A leucine near the end of a helix gives this site on RuvA its most distinctive feature, a hydrophobic spot on an otherwise largely polar surface. The target, from a Poribacteria bacterium, is a subunit of the Holliday junction branch migration complex. Structures and binding effects here are model predictions, and experiments might show something different.

Target sequence: MIAHLIGTLSHIDTKEVVVDVNGVGYLVEVAERTINELPPIGEPITFYTYYTQNRDNDIKLYGFTSRDALKMFEMAMTVKGVGPSLAQNIVTRLSPSQFQQAVLKENMATLMRVPRLGKELAQLIILKLKRNIAKVKLEEKTELVGDGSTYQAVINVLVNLGASELDAEQAVEQAQQTLGDAAERDELVKEALRYIRN

Starting binder, an 80-residue minibinder: SPDLDKILKLFYPHFMRTLDEMRRAGVSVEQAREKYREMMSHFSDVLALYDFSEADRAQIRRFPQELREARRKLLEALRQ

In silico complex, binder last:
Amino acid sequence: MIAHLIGTLSHIDTKEVVVDVNGVGYLVEVAERTINELPPIGEPITFYTYYTQNRDNDIKLYGFTSRDALKMFEMAMTVKGVGPSLAQNIVTRLSPSQFQQAVLKENMATLMRVPRLGKELAQLIILKLKRNIAKVKLEEKTELVGDGSTYQAVINVLVNLGASELDAEQAVEQAQQTLGDAAERDELVKEALRYIRN
Amino acid sequence: SPDLDKILKLFYPHFMRTLDEMRRAGVSVEQAREKYREMMSHFSDVLALYDFSEADRAQIRRFPQELREARRKLLEALRQ
């Protein structure tokens, strides 16, 4: 059992990294999204790990930069038909909070946004995880809930991406006019980006 | 793709301005690492909203490499 690695990032590839811990190089499989968040080679890194062994006795380590992401990966893996690749897709496309809420609210549409997560598997995930995921207390707080919170949250997404506050406000206003009052947060973001002037 | 182009045209100048601001302010190395993580997390959240083609995904995988030298230079300057 390897629960975490604290060391130096020594190599980065498409889906894998090497963490050097006092001269031992650990090969860690990571989500594509995690690659985008890594520091330069030679810098300190901490991974929370999922240790597994396949039928050929090949050891695999899956690495996450947050405990919440590891926890969601582990919970997803308990569901029959959810292997490591699909579990990686879940934690790539949905934040820990979004995954938790999607399961609790039985939000099939949100779950099915995940690549290769079909209707039957989404139903099984909800069935198997609803009880246990309700008990999970997440360490990171990522968003506020509410109508005013949704509009402001979309503005904040655009500002954090690099838009001026004025341009973000105008783009969100236009997006809301186009999509209507019932538009979901993610669709508002995508539409608002169309209105941002380069 | 047009969506990816738009996102990159917003984010790249924003990233570079933020690095320059941190350099001028003389923030700690730890503050610079945390800010990098924060910015790349926001960037990745937006990218996750789209079903990009394989060509676009290949471009996305290469993008952090384009940022690596600017970040390295910042960290060297802050250790001064």

That leucine is target Leu161, and the binder meets it with Ile7, Phe11 and His14 from helix 1 and Val46 from helix 2. Each candidate is made from, and compared with, the best design so far, called the incumbent. Substitutions are always in the binder.

The first candidate combines Lys6 to Glu, Met40 to Thr and Leu49 to Glu, and it ranks far worse. Originally, Lys6 hydrogen-bonds to the backbone of target Leu193 and Ile196, Met40 rests on target Asn36 and Glu37, and Leu49 lies against target Asp186, Val189 and Lys190. The new complex is too uncertain for its contacts to be read. A carboxylate beside Asp186 could be repelled, but any of the substitutions may be responsible.

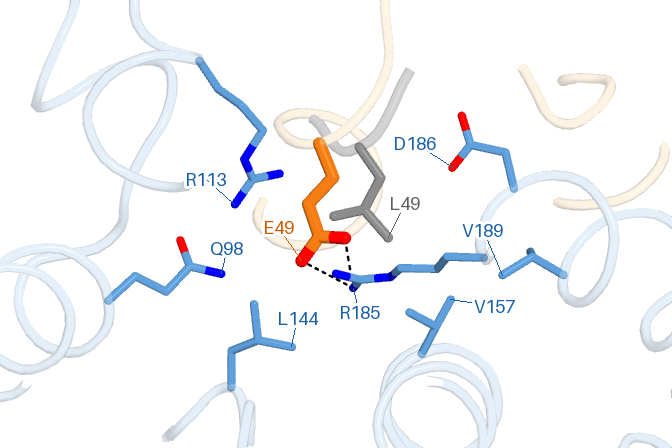
Leu49 to Glu near target Asp186 and Val189, with the old side chain in gray, the new one in orange and target residues in blue. In every panel, a dashed line is a polar contact in that particular model; the text goes by what most predictions agree on, which may be fewer bonds.

Glu34 to Ala, Arg57 to Lys and Pro64 to Ala are together predicted to boost binding. In helix 3, Lys57 forms a salt bridge with target Glu32, which the arginine only grazed. Ala64 keeps the proline's contact with target Asn36 and may suit a helix better, while position 34 has no lasting contact in either form. Binder Ser44 also gains a hydrogen bond to target Glu37. No single cause is isolated, and all three substitutions enter the incumbent.

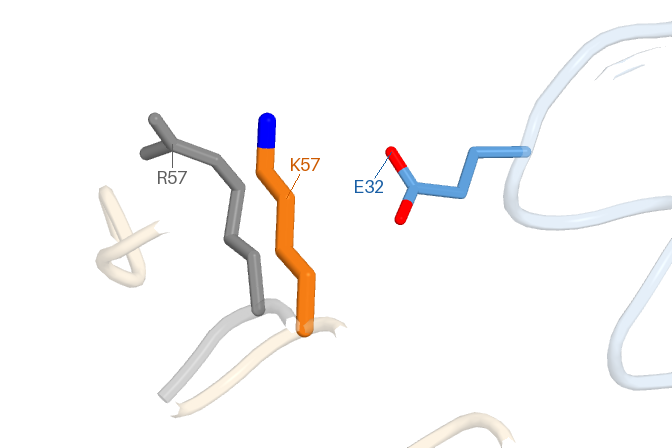
Arg57 to Lys beside target Glu32.

With Tyr50 to Arg, Arg61 to Asn and Ala64 to Tyr, the predicted effect is negative. Arg50, in the loop after helix 2, adds a hydrogen bond to the backbone of target Lys190 but puts like charges close together. Asn61 loses the salt bridge to target Glu32, and Tyr64 stays on target Asn36. Binder Tyr36 and Met40 also lose contacts, so the cost may be spread out.

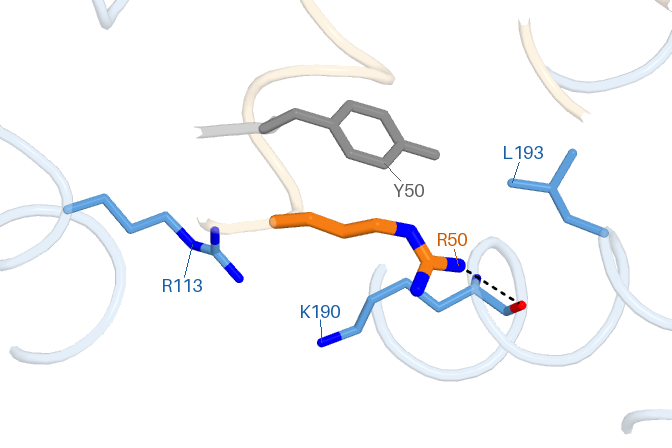
Tyr50 to Arg with target Arg113, Lys190 and Leu193.

A candidate carrying Lys6 to Ile, Leu10 to Phe and Ile60 to Leu underperforms in silico. Isoleucine's side chain cannot donate the lysine's hydrogen bonds to the target backbone. Phe10 keeps target Ala163 and Ile196 but loses Leu161 and Gly162. Leu60 sits more firmly on target Asn36, which apparently does not compensate.

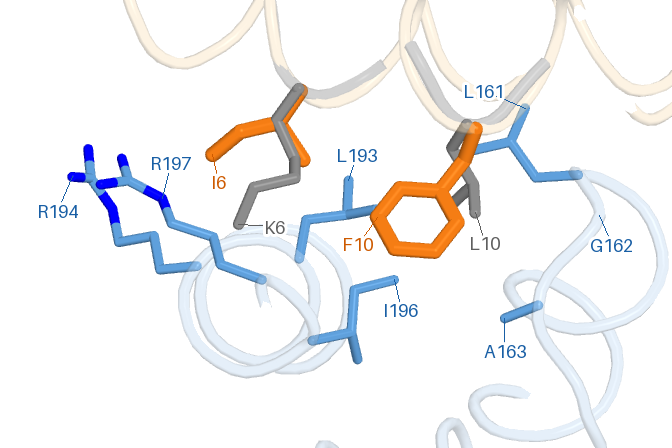
Leu10 to Phe and Lys6 to Ile near target Leu161, Ala163, Leu193 and Ile196.

Asp20 to Glu leaves the ranking essentially unchanged, and the incumbent stays. Neither side chain makes a lasting contact with the target, and the charge is the same.

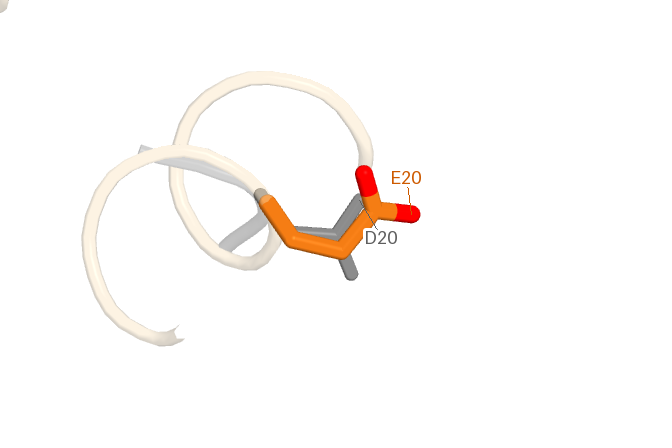
Asp20 to Glu, with no target residue near enough to draw.

For Leu10 to Phe, Met40 to Val and His42 to Leu, the predicted effect is neutral, so none is kept. Phe10 again gives up target Leu161 and Gly162, Val40 stays on target Glu37, and Leu42 adds target Val157 to its contact with Asn160. Gains and losses may cancel. This also suggests that Phe10 need not explain the earlier setback, when the Lys6 hydrogen bonds were lost too.

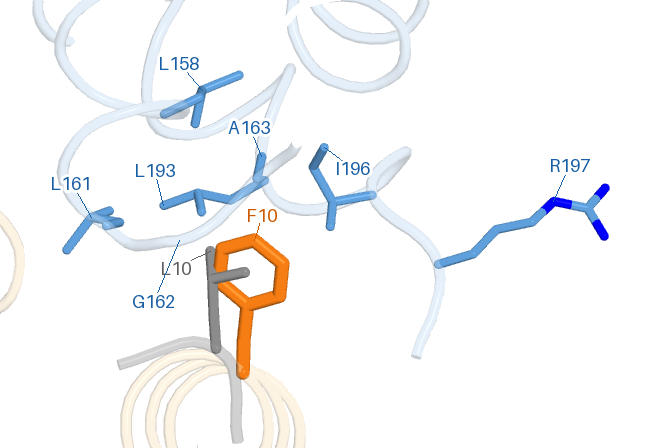
Leu10 to Phe among target Leu161, Gly162, Ala163 and Ile196.

Tyr50 to Ile, on its own, ranks better and joins the incumbent. The tyrosine lay against target Lys190, whereas isoleucine only brushes Arg93, Lys190 and Leu193, and binder Arg61 loses its salt bridge to target Glu32. The contacts do not explain the gain, though a smaller side chain may fit the loop more easily.

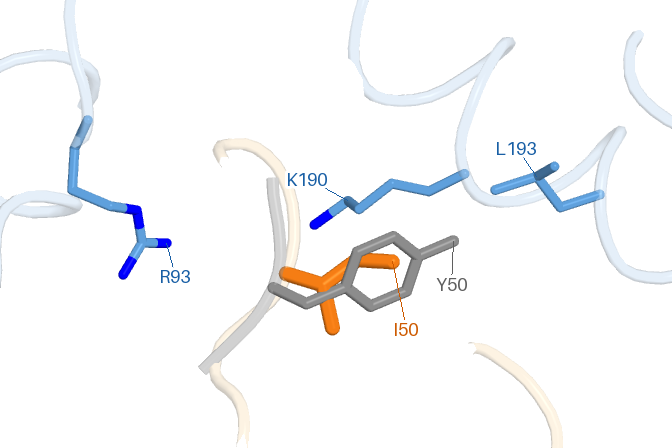
Tyr50 to Ile near target Arg93, Lys190 and Leu193.

Leu49 to Phe is predicted to diminish binding sharply. The ring still reaches target Asp186 and Val189 but loses Lys190, and far away, binder Leu75 and Arg79 let go of target Glu43. Since this is the only substitution, hydrophobicity alone is evidently not enough here. The site probably suits leucine's shape better than a broad, rigid ring.

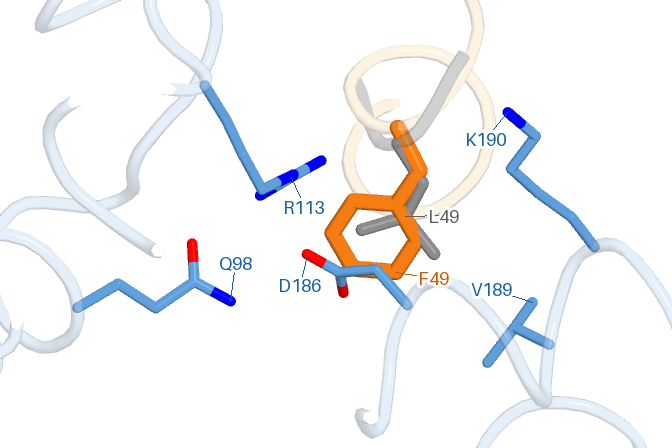
Leu49 to Phe with target Asp186, Val189 and Lys190.

Combining Phe43 to Trp, Ala64 to Gln and Arg72 to Trp gives a strongly negative predicted effect. Trp43 touches target Leu161 as lightly as the phenylalanine did, Gln64 loosens from target Asn36, and Trp72 takes over the contact with target Pro40. The binder shifts on the target, and its Arg33, Tyr36 and Met40 all lose contacts. Added bulk is a plausible cause, though no one position can be blamed.

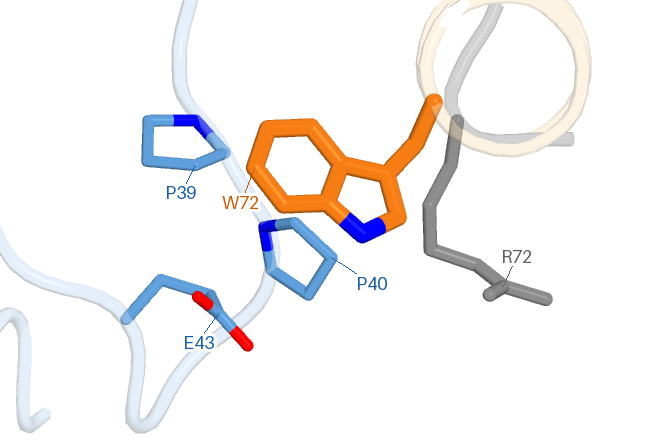
Arg72 to Trp near target Pro39, Pro40 and Glu43, with the old binder laid onto the new pose.

Lys9 to Arg, Ile50 to Tyr and Lys57 to Arg rank about level with the incumbent and are not adopted. Position 9 still just grazes target Asn198, Tyr50 returns to target Lys190, and Arg57 keeps the salt bridge with target Glu32. Either basic residue can evidently make that bridge, and the advantage of Ile50 may depend on the surrounding sequence.

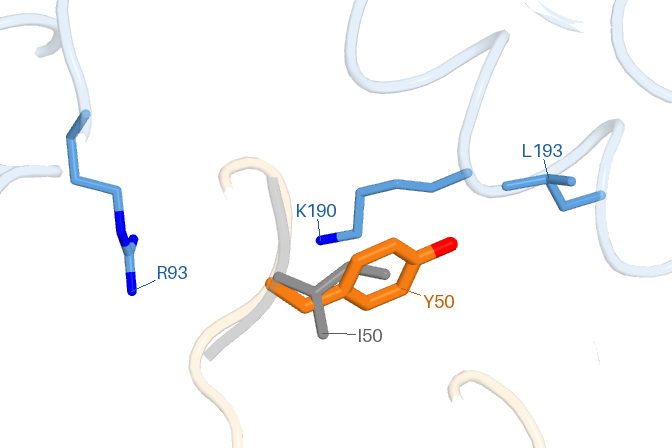
Ile50 to Tyr near target Arg93, Lys190 and Leu193.

The candidate with Ile50 to Glu, Asp51 to Glu and Lys57 to Met underperforms badly in silico. Glu50 lies against target Lys190 without forming a salt bridge. Glu51, one methylene longer than aspartate, loses the bridge to target Arg93, and Met57 touches target Glu32 with no charge to offer. The lost pairings may explain the drop, and they suggest that geometry matters as well as charge.

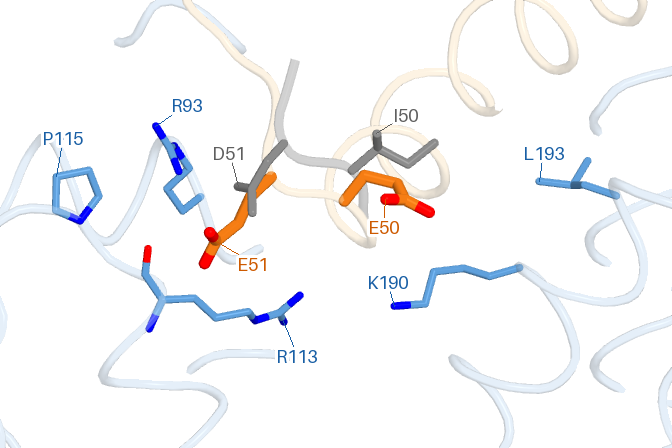
Asp51 to Glu and Ile50 to Glu near target Arg93, Arg113 and Lys190.

Lys9 to Gln, Ala48 to Val and Leu75 to Lys have no clear predicted effect, and the incumbent stands. Gln9 gains a hydrogen bond to target Asn198, and Val48 adds one through its backbone to target Arg93. Lys75 pairs with target Glu43, but binder Arg79 loses its own bridge to that residue, so this may be just an exchange of partners.

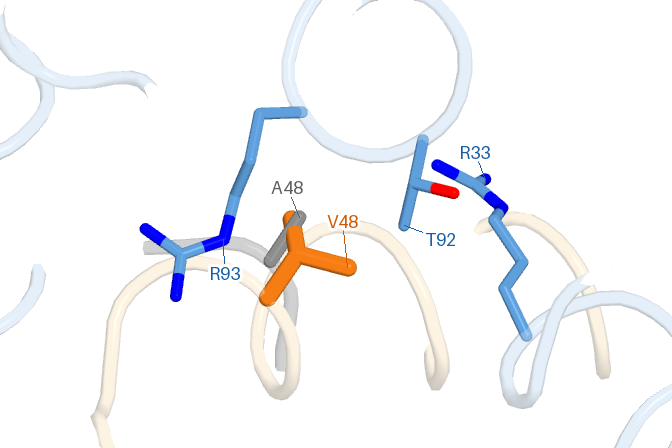
Ala48 to Val with target Arg33, Thr92 and Arg93.

Ala48 to Tyr also ranks about the same and is not kept. Alanine touches only target Arg93, while tyrosine also reaches Glu32, Arg33 and Thr92 and hydrogen-bonds to Asn36. There is room for a ring here, but the cost of stripping water from these polar groups may offset the extra contact.

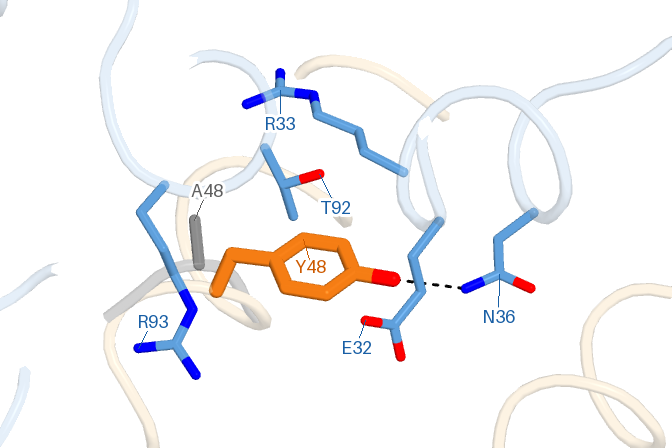
Ala48 to Tyr among target Glu32, Arg33, Asn36, Thr92 and Arg93.

Arg33 to Glu, Asp51 to Glu and Arg61 to Glu are predicted to diminish binding greatly. Binder Arg33 had paired with target Glu43 and lain on Pro44, Asp51 had paired with target Arg93, and Arg61 had touched target Thr14. None of the glutamates holds a contact, and the binder shifts position. Repulsion between the new Glu33 and target Glu43 probably contributes.

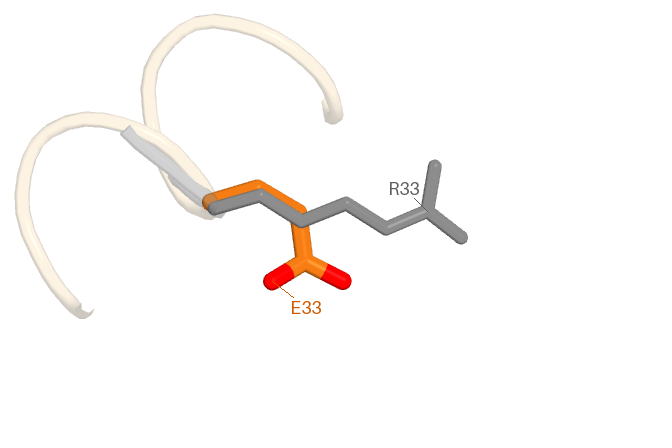
Arg33 to Glu, with the old binder laid onto the new pose and no target residue near enough to draw.

With Lys9 to Asn, Phe43 to Asn and Arg71 to Leu, the candidate outperforms the incumbent in silico and replaces it. Asn9 remains marginal at target Asn198, Asn43 settles against target Leu161 more than the phenylalanine did, and Leu71 keeps the contact with target Pro40, a suitably nonpolar partner. Binder Asp45 gains a hydrogen bond to target Thr142, and Leu49 reaches target Leu144. Smaller side chains may let helix 2 sit closer, but the credit belongs to the set.

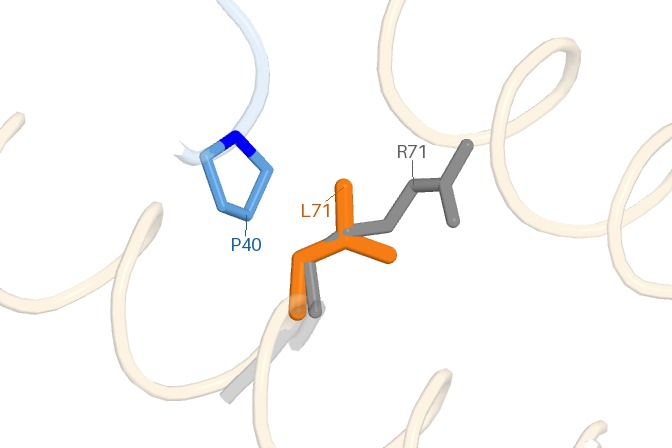
Arg71 to Leu beside target Pro40.

Arg33 to Val, Arg61 to Leu and Arg79 to Met together rank much worse. Val33 and Met79 each give up a salt bridge to target Glu43, while position 61 is marginal before and after. The recent contacts with target Thr142 and Leu144 vanish too. Leaving Glu43 without these positive partners is the likeliest explanation.

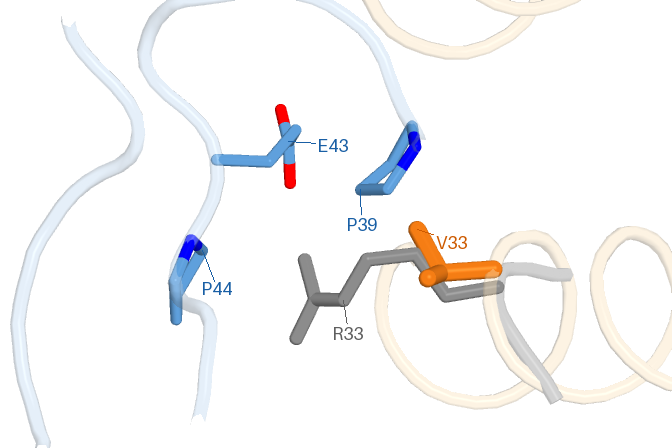
Arg33 to Val near target Pro39, Glu43 and Pro44.

The best design overall ranks far better than the start and has a confidently predicted interface. It carries Lys9 to Asn, Glu34 to Ala, Phe43 to Asn, Tyr50 to Ile, Arg57 to Lys, Pro64 to Ala and Arg71 to Leu.

Final sequence: SPDLDKILNLFYPHFMRTLDEMRRAGVSVEQARAKYREMMSHNSDVLALIDFSEADKAQIRRFAQELREALRKLLEALRQ

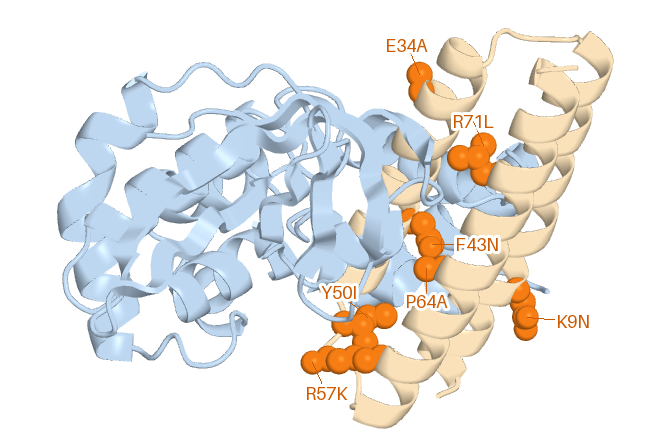
The final complex, with the target in pale blue, the binder in pale orange and side chains that differ from the start as orange spheres.

For this target, the predictions favor a largely hydrophobic cover over Leu161, supplied by binder Ile7, Leu10, Phe11, His14 and Val46, with Lys6 hydrogen-bonding to the nearby target backbone. The clearest single preferences are leucine over phenylalanine at binder position 49, against target Val189, and, less firmly, isoleucine over tyrosine at 50. Combined substitutions point to binder Arg33 and Arg79 facing target Glu43, Asp51 facing target Arg93, and compact residues at binder positions 43 and 64. They argue against acids at 33 and 49, lengthening Asp51, and adding bulk at 43, 64 and 72 together. Extra contacts from positions 9 and 48 bring no clear predicted benefit.